Q: The target is ribosomal protein L11 methyltransferase from Gammaproteobacteria, possibly a single domain: MVANILAGPLRELAPIISTLPRQGGHLGLSGVLATQADSVAQAYQEQFTLDPVAEKEEWCRITGVKK

The starting nanobody, numbered sequentially, is: QVQLQESGGGLVQAGGSLRLSCAASGTTLPINYAGWYRQAPGKERELVAGISLGGSTNYADSVKGRFTISRDNAKNTVYLQMNSLKPEDTAVYYCAVLTMEAGEYVETTTYWGQGTQVTVSS

The two are predicted to dock like this:
Amino acid sequence: MVANILAGPLRELAPIISTLPRQGGHLGLSGVLATQADSVAQAYQEQFTLDPVAEKEEWCRITGVKK
Amino acid sequence: QVQLQESGGGLVQAGGSLRLSCAASGTTLPINYAGWYRQAPGKERELVAGISLGGSTNYADSVKGRFTISRDNAKNTVYLQMNSLKPEDTAVYYCAVLTMEAGEYVETTTYWGQGTQVTVSS
């Protein structure tokens, strides 16, 4: 169980945020702590084709396209 | 640059109360979601309470009935009222807020505060 993955608003809202882009639509997730990047990506990877995570120091950005 | 400032932490006896505030500065965008998260030494950061723009709230089971999250949109401030505090509530408390723009594409930005220590002694 990955319940020990760091919690954050993007994980809490993933069911809602995932419904907003249409098929082929773009998603940008900014202000992600680098320590949370895998946890956040896991919450979105089922519905989105995600680009490689872009990191800068302690922050990252996750982008993708709705399947 | 958006910054979050948590305040209201400190040392309190078990059974006591504290009120945390999280003030957002540097943005005019509405806060779409805000939450309080906590992390004790050696533990993962966990959700304590969240509140949506529409006012829907959610709470960790361990704090239900004791903690109340609220927001003041005019002040861009989120509050956590903590009652009936227990030593197990001891942690650094972080505010996090999310802004969202939905147009041709959906863009979200999360902001995290620096944290405020809450220590509950027996």
């Amino acid at each position: 169980m990955v319940a020990n993955i760091l919690a954050g608003p993007l994980r809490e809202l993933a069911p809602i945020i995932s419904t907003l882009p249409r098929q082929g639509g773009h998603l940008g997730l900014s202000g992600v702590l680098a320590t949370q990047a895998d946890s956040v990506a896991q919450a979105y990877q089922e519905q989105f084709t995600l680009d490689p995570v872009a990191e800068k120091e302690e922050w990252c950005r996750i982008t993708g396209v709705k399947k | 640059q958006v910054q979050l400032q948590e305040s209201g932490g400190g040392l309190v006896q078990a059974g006591g109360s504290l009120r945390l505030s999280c003030a957002a500065s540097g943005t005019t965008l509405p806060i779409n979601y805000a939450g309080w998260y906590r992390q004790a030494p050696g533990k993962e950061r966990e959700l304590v309470a969240g509140i949506s723009l529409g006012g829907s709230t959610n709470y960790a089971d361990s704090v239900k009935g004791r903690f109340t999250i609220s927001r003041d949109n005019a002040k861009n401030t989120v509050y956590l009222q903590m009652n009936s505090l227990k030593p197990e509530d001891t942690a650094v408390y972080y505010c996090a807020v999310l802004t969202m723009e939905a147009g041709e594409y959906v863009e979200t930005t999360t902001y995290w505060g620096q944290g405020t220590q809450v220590t509950v002694s027996s």

How does it sit?

A: Its CDR3 pairs backbone to backbone with the target strand spanning H26 to S30, while CDR1, CDR3 and framework side chains surround target P9. All structures and outcomes here are computed predictions, untested by experiment. Each round starts from the baseline, the best design so far, and only improvements carry forward.

Q: Binder V106 contacts target L20, P21 and L27, and T108 contacts I17 and L29. Would V106I+T108I help or hurt?

A: Hurt badly, in the prediction. No reliable pose emerges. Larger side chains may crowd the paired strands, though neither mutation can be blamed individually.

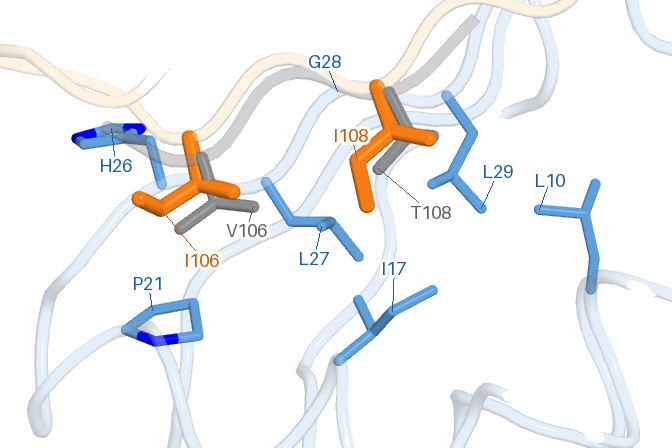
V106I+T108I near target I17, P21 and L27, with old side chains gray, new ones orange and target residues blue. Here and below, any dashes link polar atoms that lie close in one sampled model; the description keeps to bonds found in a majority of the models.

Q: Binder E104 has no steady contact, while T110 touches target P9 and pairs with S30. How does E104G+T110I change affinity?

A: Predicted affinity falls sharply, and the placement becomes uncertain. Glycine could loosen the loop, or isoleucine could fit poorly beside P9.

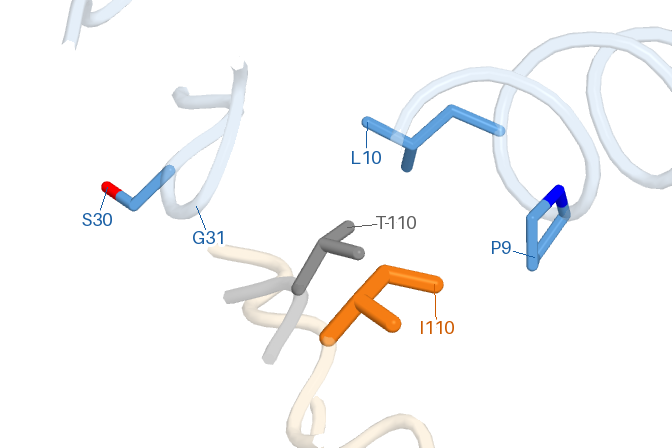
T110I near target P9, L10, S30 and G31.

Q: Binder L98 rests on target P9, L10 and L13, and T110 on P9. Keep or cut L98T+T110R?

A: Cut; modelled binding is far worse, with no settled pose. Shrinking leucine and bringing a charge to this hydrophobic patch could both contribute.

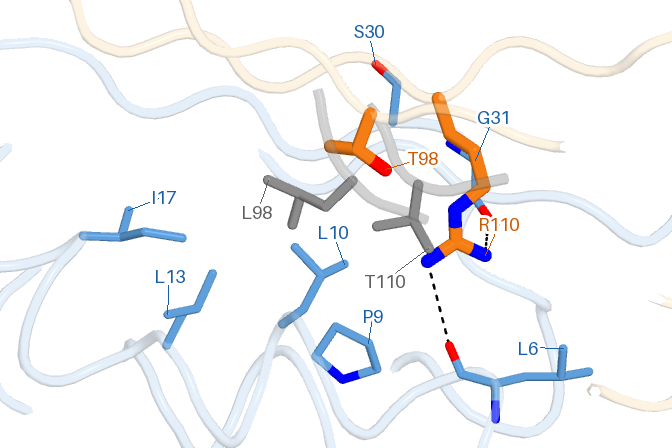
L98T+T110R near target P9, L10 and L13.

Q: Is T110D alone, at that contact with target P9 and S30, likely to hurt?

A: Yes, severely, by prediction. The model cannot place the binder confidently. Aspartate may be costly to bury, and it lacks threonine's strand-favoring branched shape.

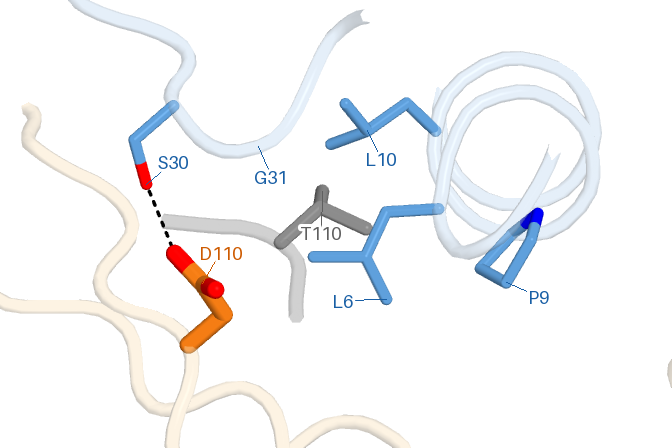
T110D near target P9, L10 and S30.

Q: Would L98M, replacing the leucine against target P9, L10 and L13, help or hurt?

A: It is predicted to hurt greatly. Methionine keeps L10 and L13 and reaches I17, but leaves P9, as does binder A96. Leucine's shape seems to matter beyond its hydrophobicity.

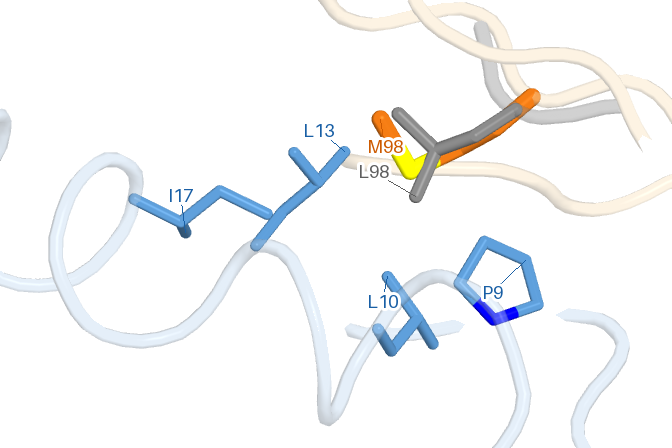
L98M among target P9, L10, L13 and I17.

Q: Binder V106 lies against target L20, P21 and L27, and T110 against P9. What does V106L+T110H do to affinity?

A: It lowers predicted affinity steeply, leaving no dependable pose. Both mutations remove beta-branched residues, which may weaken the strand pairing.

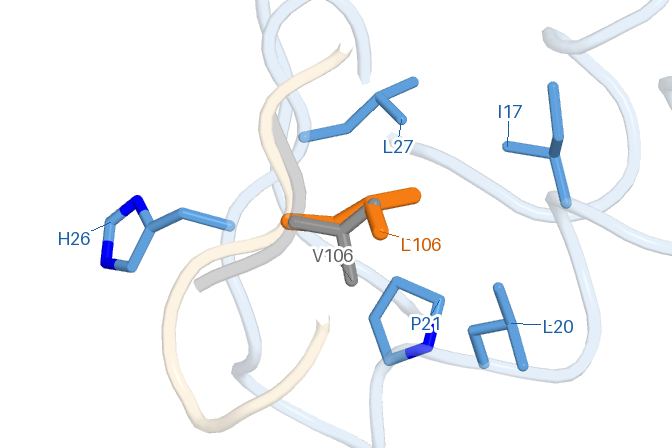
V106L near target L20, P21 and L27.

Q: Binder T108 touches target I17 and L29 and hydrogen-bonds to G28's backbone. What is the call on T108S?

A: Cut; computed binding worsens greatly. Serine preserves the backbone pairing with G28 and S30 but loses the side-chain hydrogen bond and the packing. Threonine's methyl probably helps fill this space.

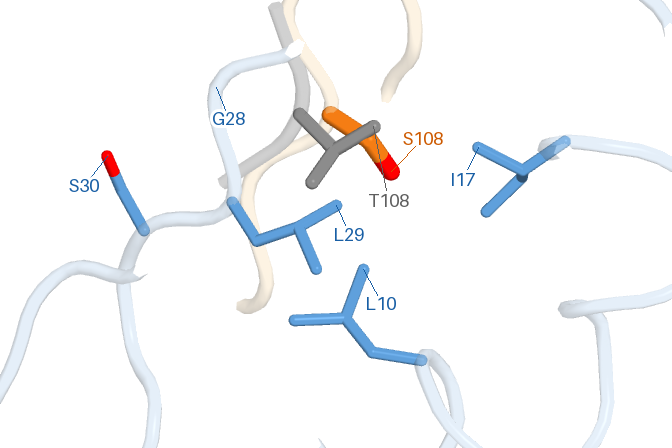
T108S near target I17, G28, L29 and S30.

Q: Binder T109 leans on target S30. Is T109E likely to hurt?

A: Yes, the prediction is much worse, with no clear docking. Glutamate may support the strand less well, but the contacts don't establish why.

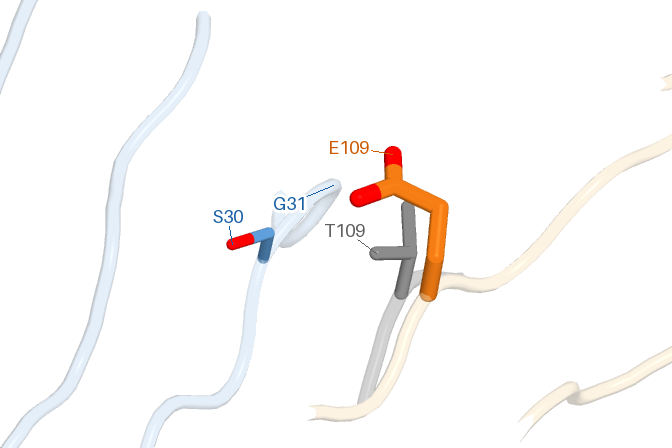
T109E beside target S30 and G31.

Q: Does L98N, at the contact with target P9, L10 and L13, help or hurt?

A: It hurts heavily in the model, which finds no convincing pose. A polar amide is probably a poor partner for these nonpolar residues.

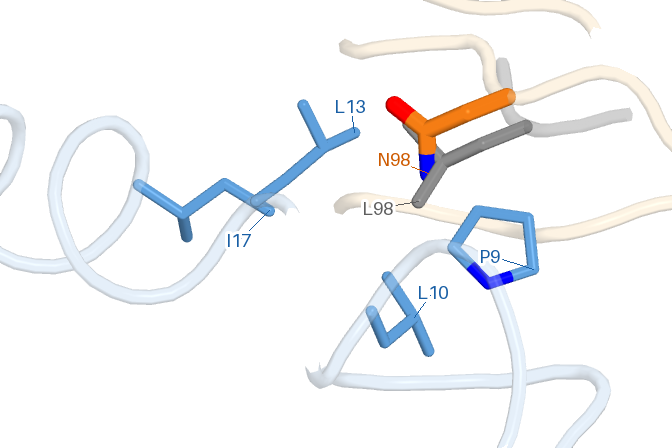
L98N near target P9, L10 and L13.

Q: Binder T108 meets target I17 and L29, and T109 meets S30. How does T108I+T109E affect affinity?

A: Expected affinity drops a long way, and the pose is unresolved. T109E does similar damage alone, so this says little about isoleucine.

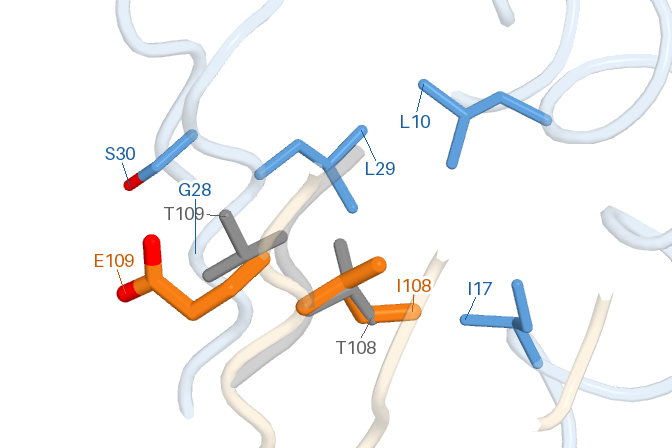
T108I+T109E near target I17, L29 and S30.

Q: Binder M100 touches target L20, and T110 touches P9. Keep or cut M100I+T110F?

A: Cut; predicted binding is far poorer. Isoleucine shifts to I17, while phenylalanine keeps P9 and the S30 pairing and adds L10 and G31. Binder Y33 loses target E12, and Y37 loses A7 and G8, so the ring may be nudging its neighbors away.

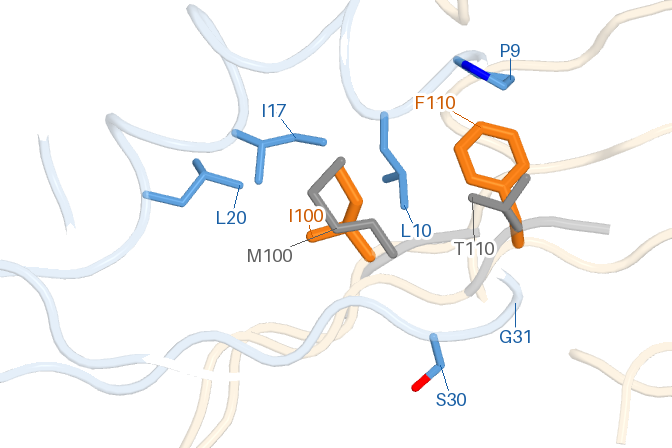
M100I+T110F near target P9, L10, I17 and L20.

Q: Binder A96 sits against target P9. Should A96G be expected to hurt?

A: Yes, greatly; the predicted placement becomes unreliable. Losing the methyl may leave a gap or make the base of CDR3 too flexible.

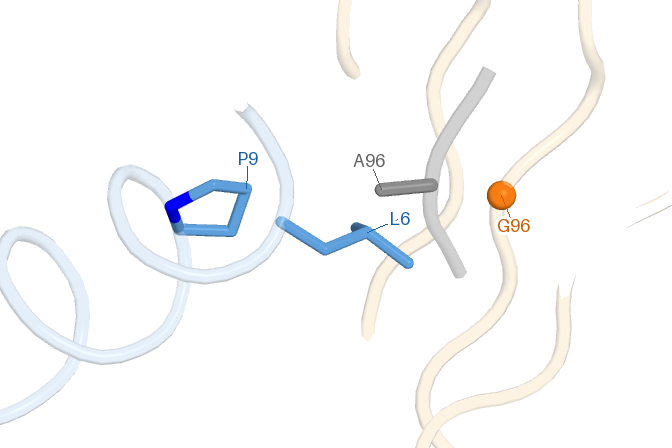
A96G near target L6 and P9.

Q: Would T108H, where threonine meets target I17 and L29, help or hurt?

A: The model says it hurts substantially and offers no firm pose. With serine also unfavorable, this spot appears to need something close to threonine's size and shape.

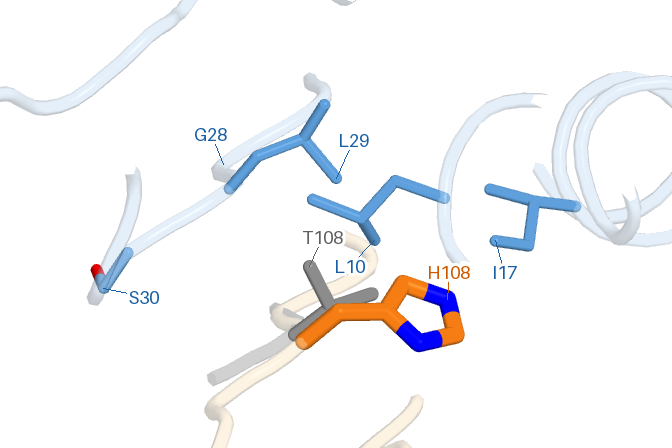
T108H near target L10, I17 and L29.

Q: Binder Y33 covers target P9, E12 and L13, and A96 touches P9. How does Y33Q+A96N change affinity?

A: Computed affinity falls markedly, without a trustworthy pose. Replacing a ring and a methyl with amides plausibly strips P9 of nonpolar cover.

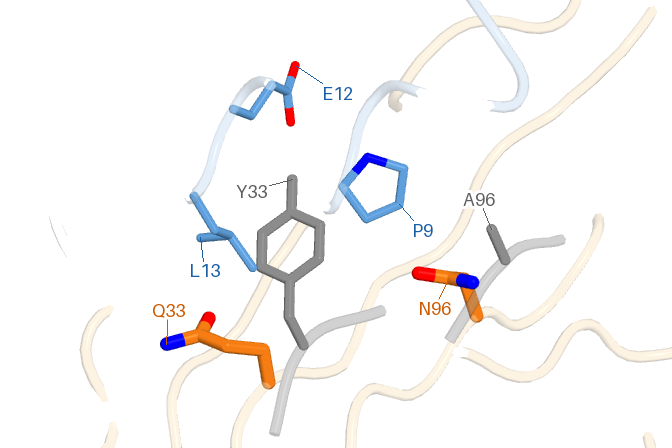
Y33Q+A96N near target P9, E12 and L13.

Q: What is the call on T110N, at the position touching target P9 and pairing with S30?

A: Cut; expected binding is much worse and the docking uncertain. Asparagine is neutral, so charge alone cannot explain this position. Threonine's compact, branched shape may be what fits.

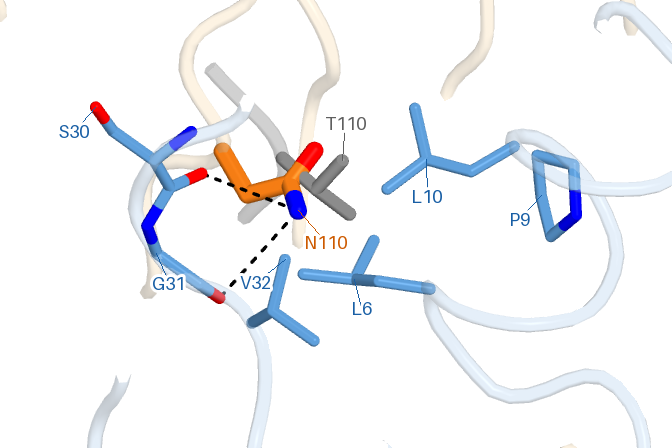
T110N near target P9, L10 and S30.

Q: Binder Y33 contacts target P9, E12 and L13, and A96 contacts P9. Is Y33W+A96T likely to hurt?

A: No, it is predicted to help, and becomes the baseline. W33 touches only P9, and T96 has no steady contact. Binder Y37 leaves the target, while R45 gains target L33, L47 gains L6 and T108 gains L10. The binder may be settling into a better fit, but neither mutation can be credited alone.

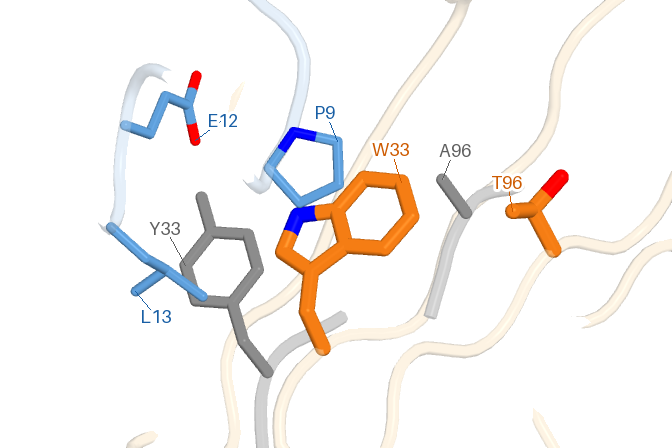
Y33W+A96T near target P9, E12 and L13.

Q: Binder Y105 lies against target H26. Would adding Y105R help or hurt?

A: Help, by prediction, so it joins the baseline. Arginine keeps the H26 contact but sits near the like-charged target R61, and binder E107 loses its hydrogen bond to S30. These contacts don't explain the gain.

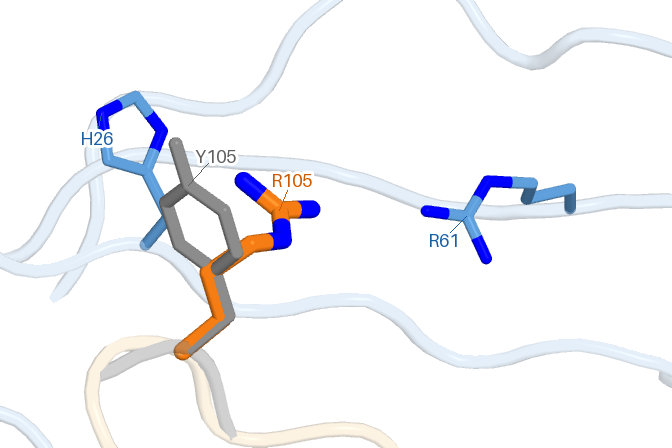
Y105R near target H26 and R61.

Q: Which design is best overall?

A: Y33W+A96T+Y105R, with a confidently modelled interface and far better predicted binding than the start: QVQLQESGGGLVQAGGSLRLSCAASGTTLPINWAGWYRQAPGKERELVAGISLGGSTNYADSVKGRFTISRDNAKNTVYLQMNSLKPEDTAVYYCTVLTMEAGERVETTTYWGQGTQVTVSS

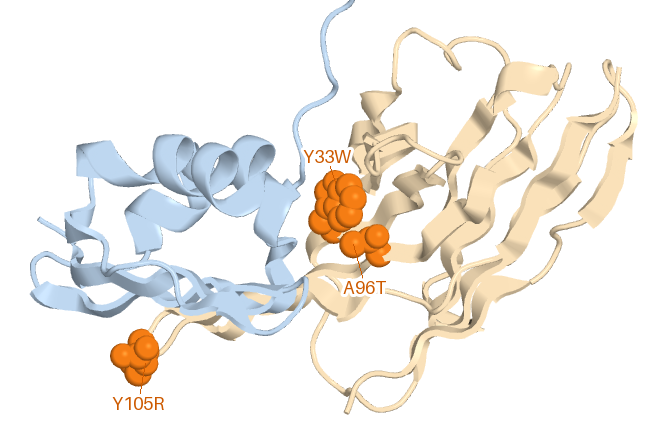
The final complex, with the target pale blue, the binder pale orange and the changed side chains as orange spheres.

Q: What does this target want from a binder?

A: The predictions favor a CDR3 strand paired with target H26, G28 and S30, carrying compact, branched side chains: V106, T108, T109 and T110. The evidence for V106 comes only from combined mutations. Binder E107 adds a salt bridge to target R61, and arginine is preferred over tyrosine at 105.

Around target P9 and L10, they favor leucine at binder 98, plus tryptophan at 33 together with threonine at 96. Binder M100 meets target I17, N58 hydrogen-bonds to E12, and framework R45, L47 and W112 cover target L6, L33 and W59.

They disfavor polar or unbranched replacements for L98, glycine at 96, and changes in size or charge at the strand's threonines, even when those add contacts.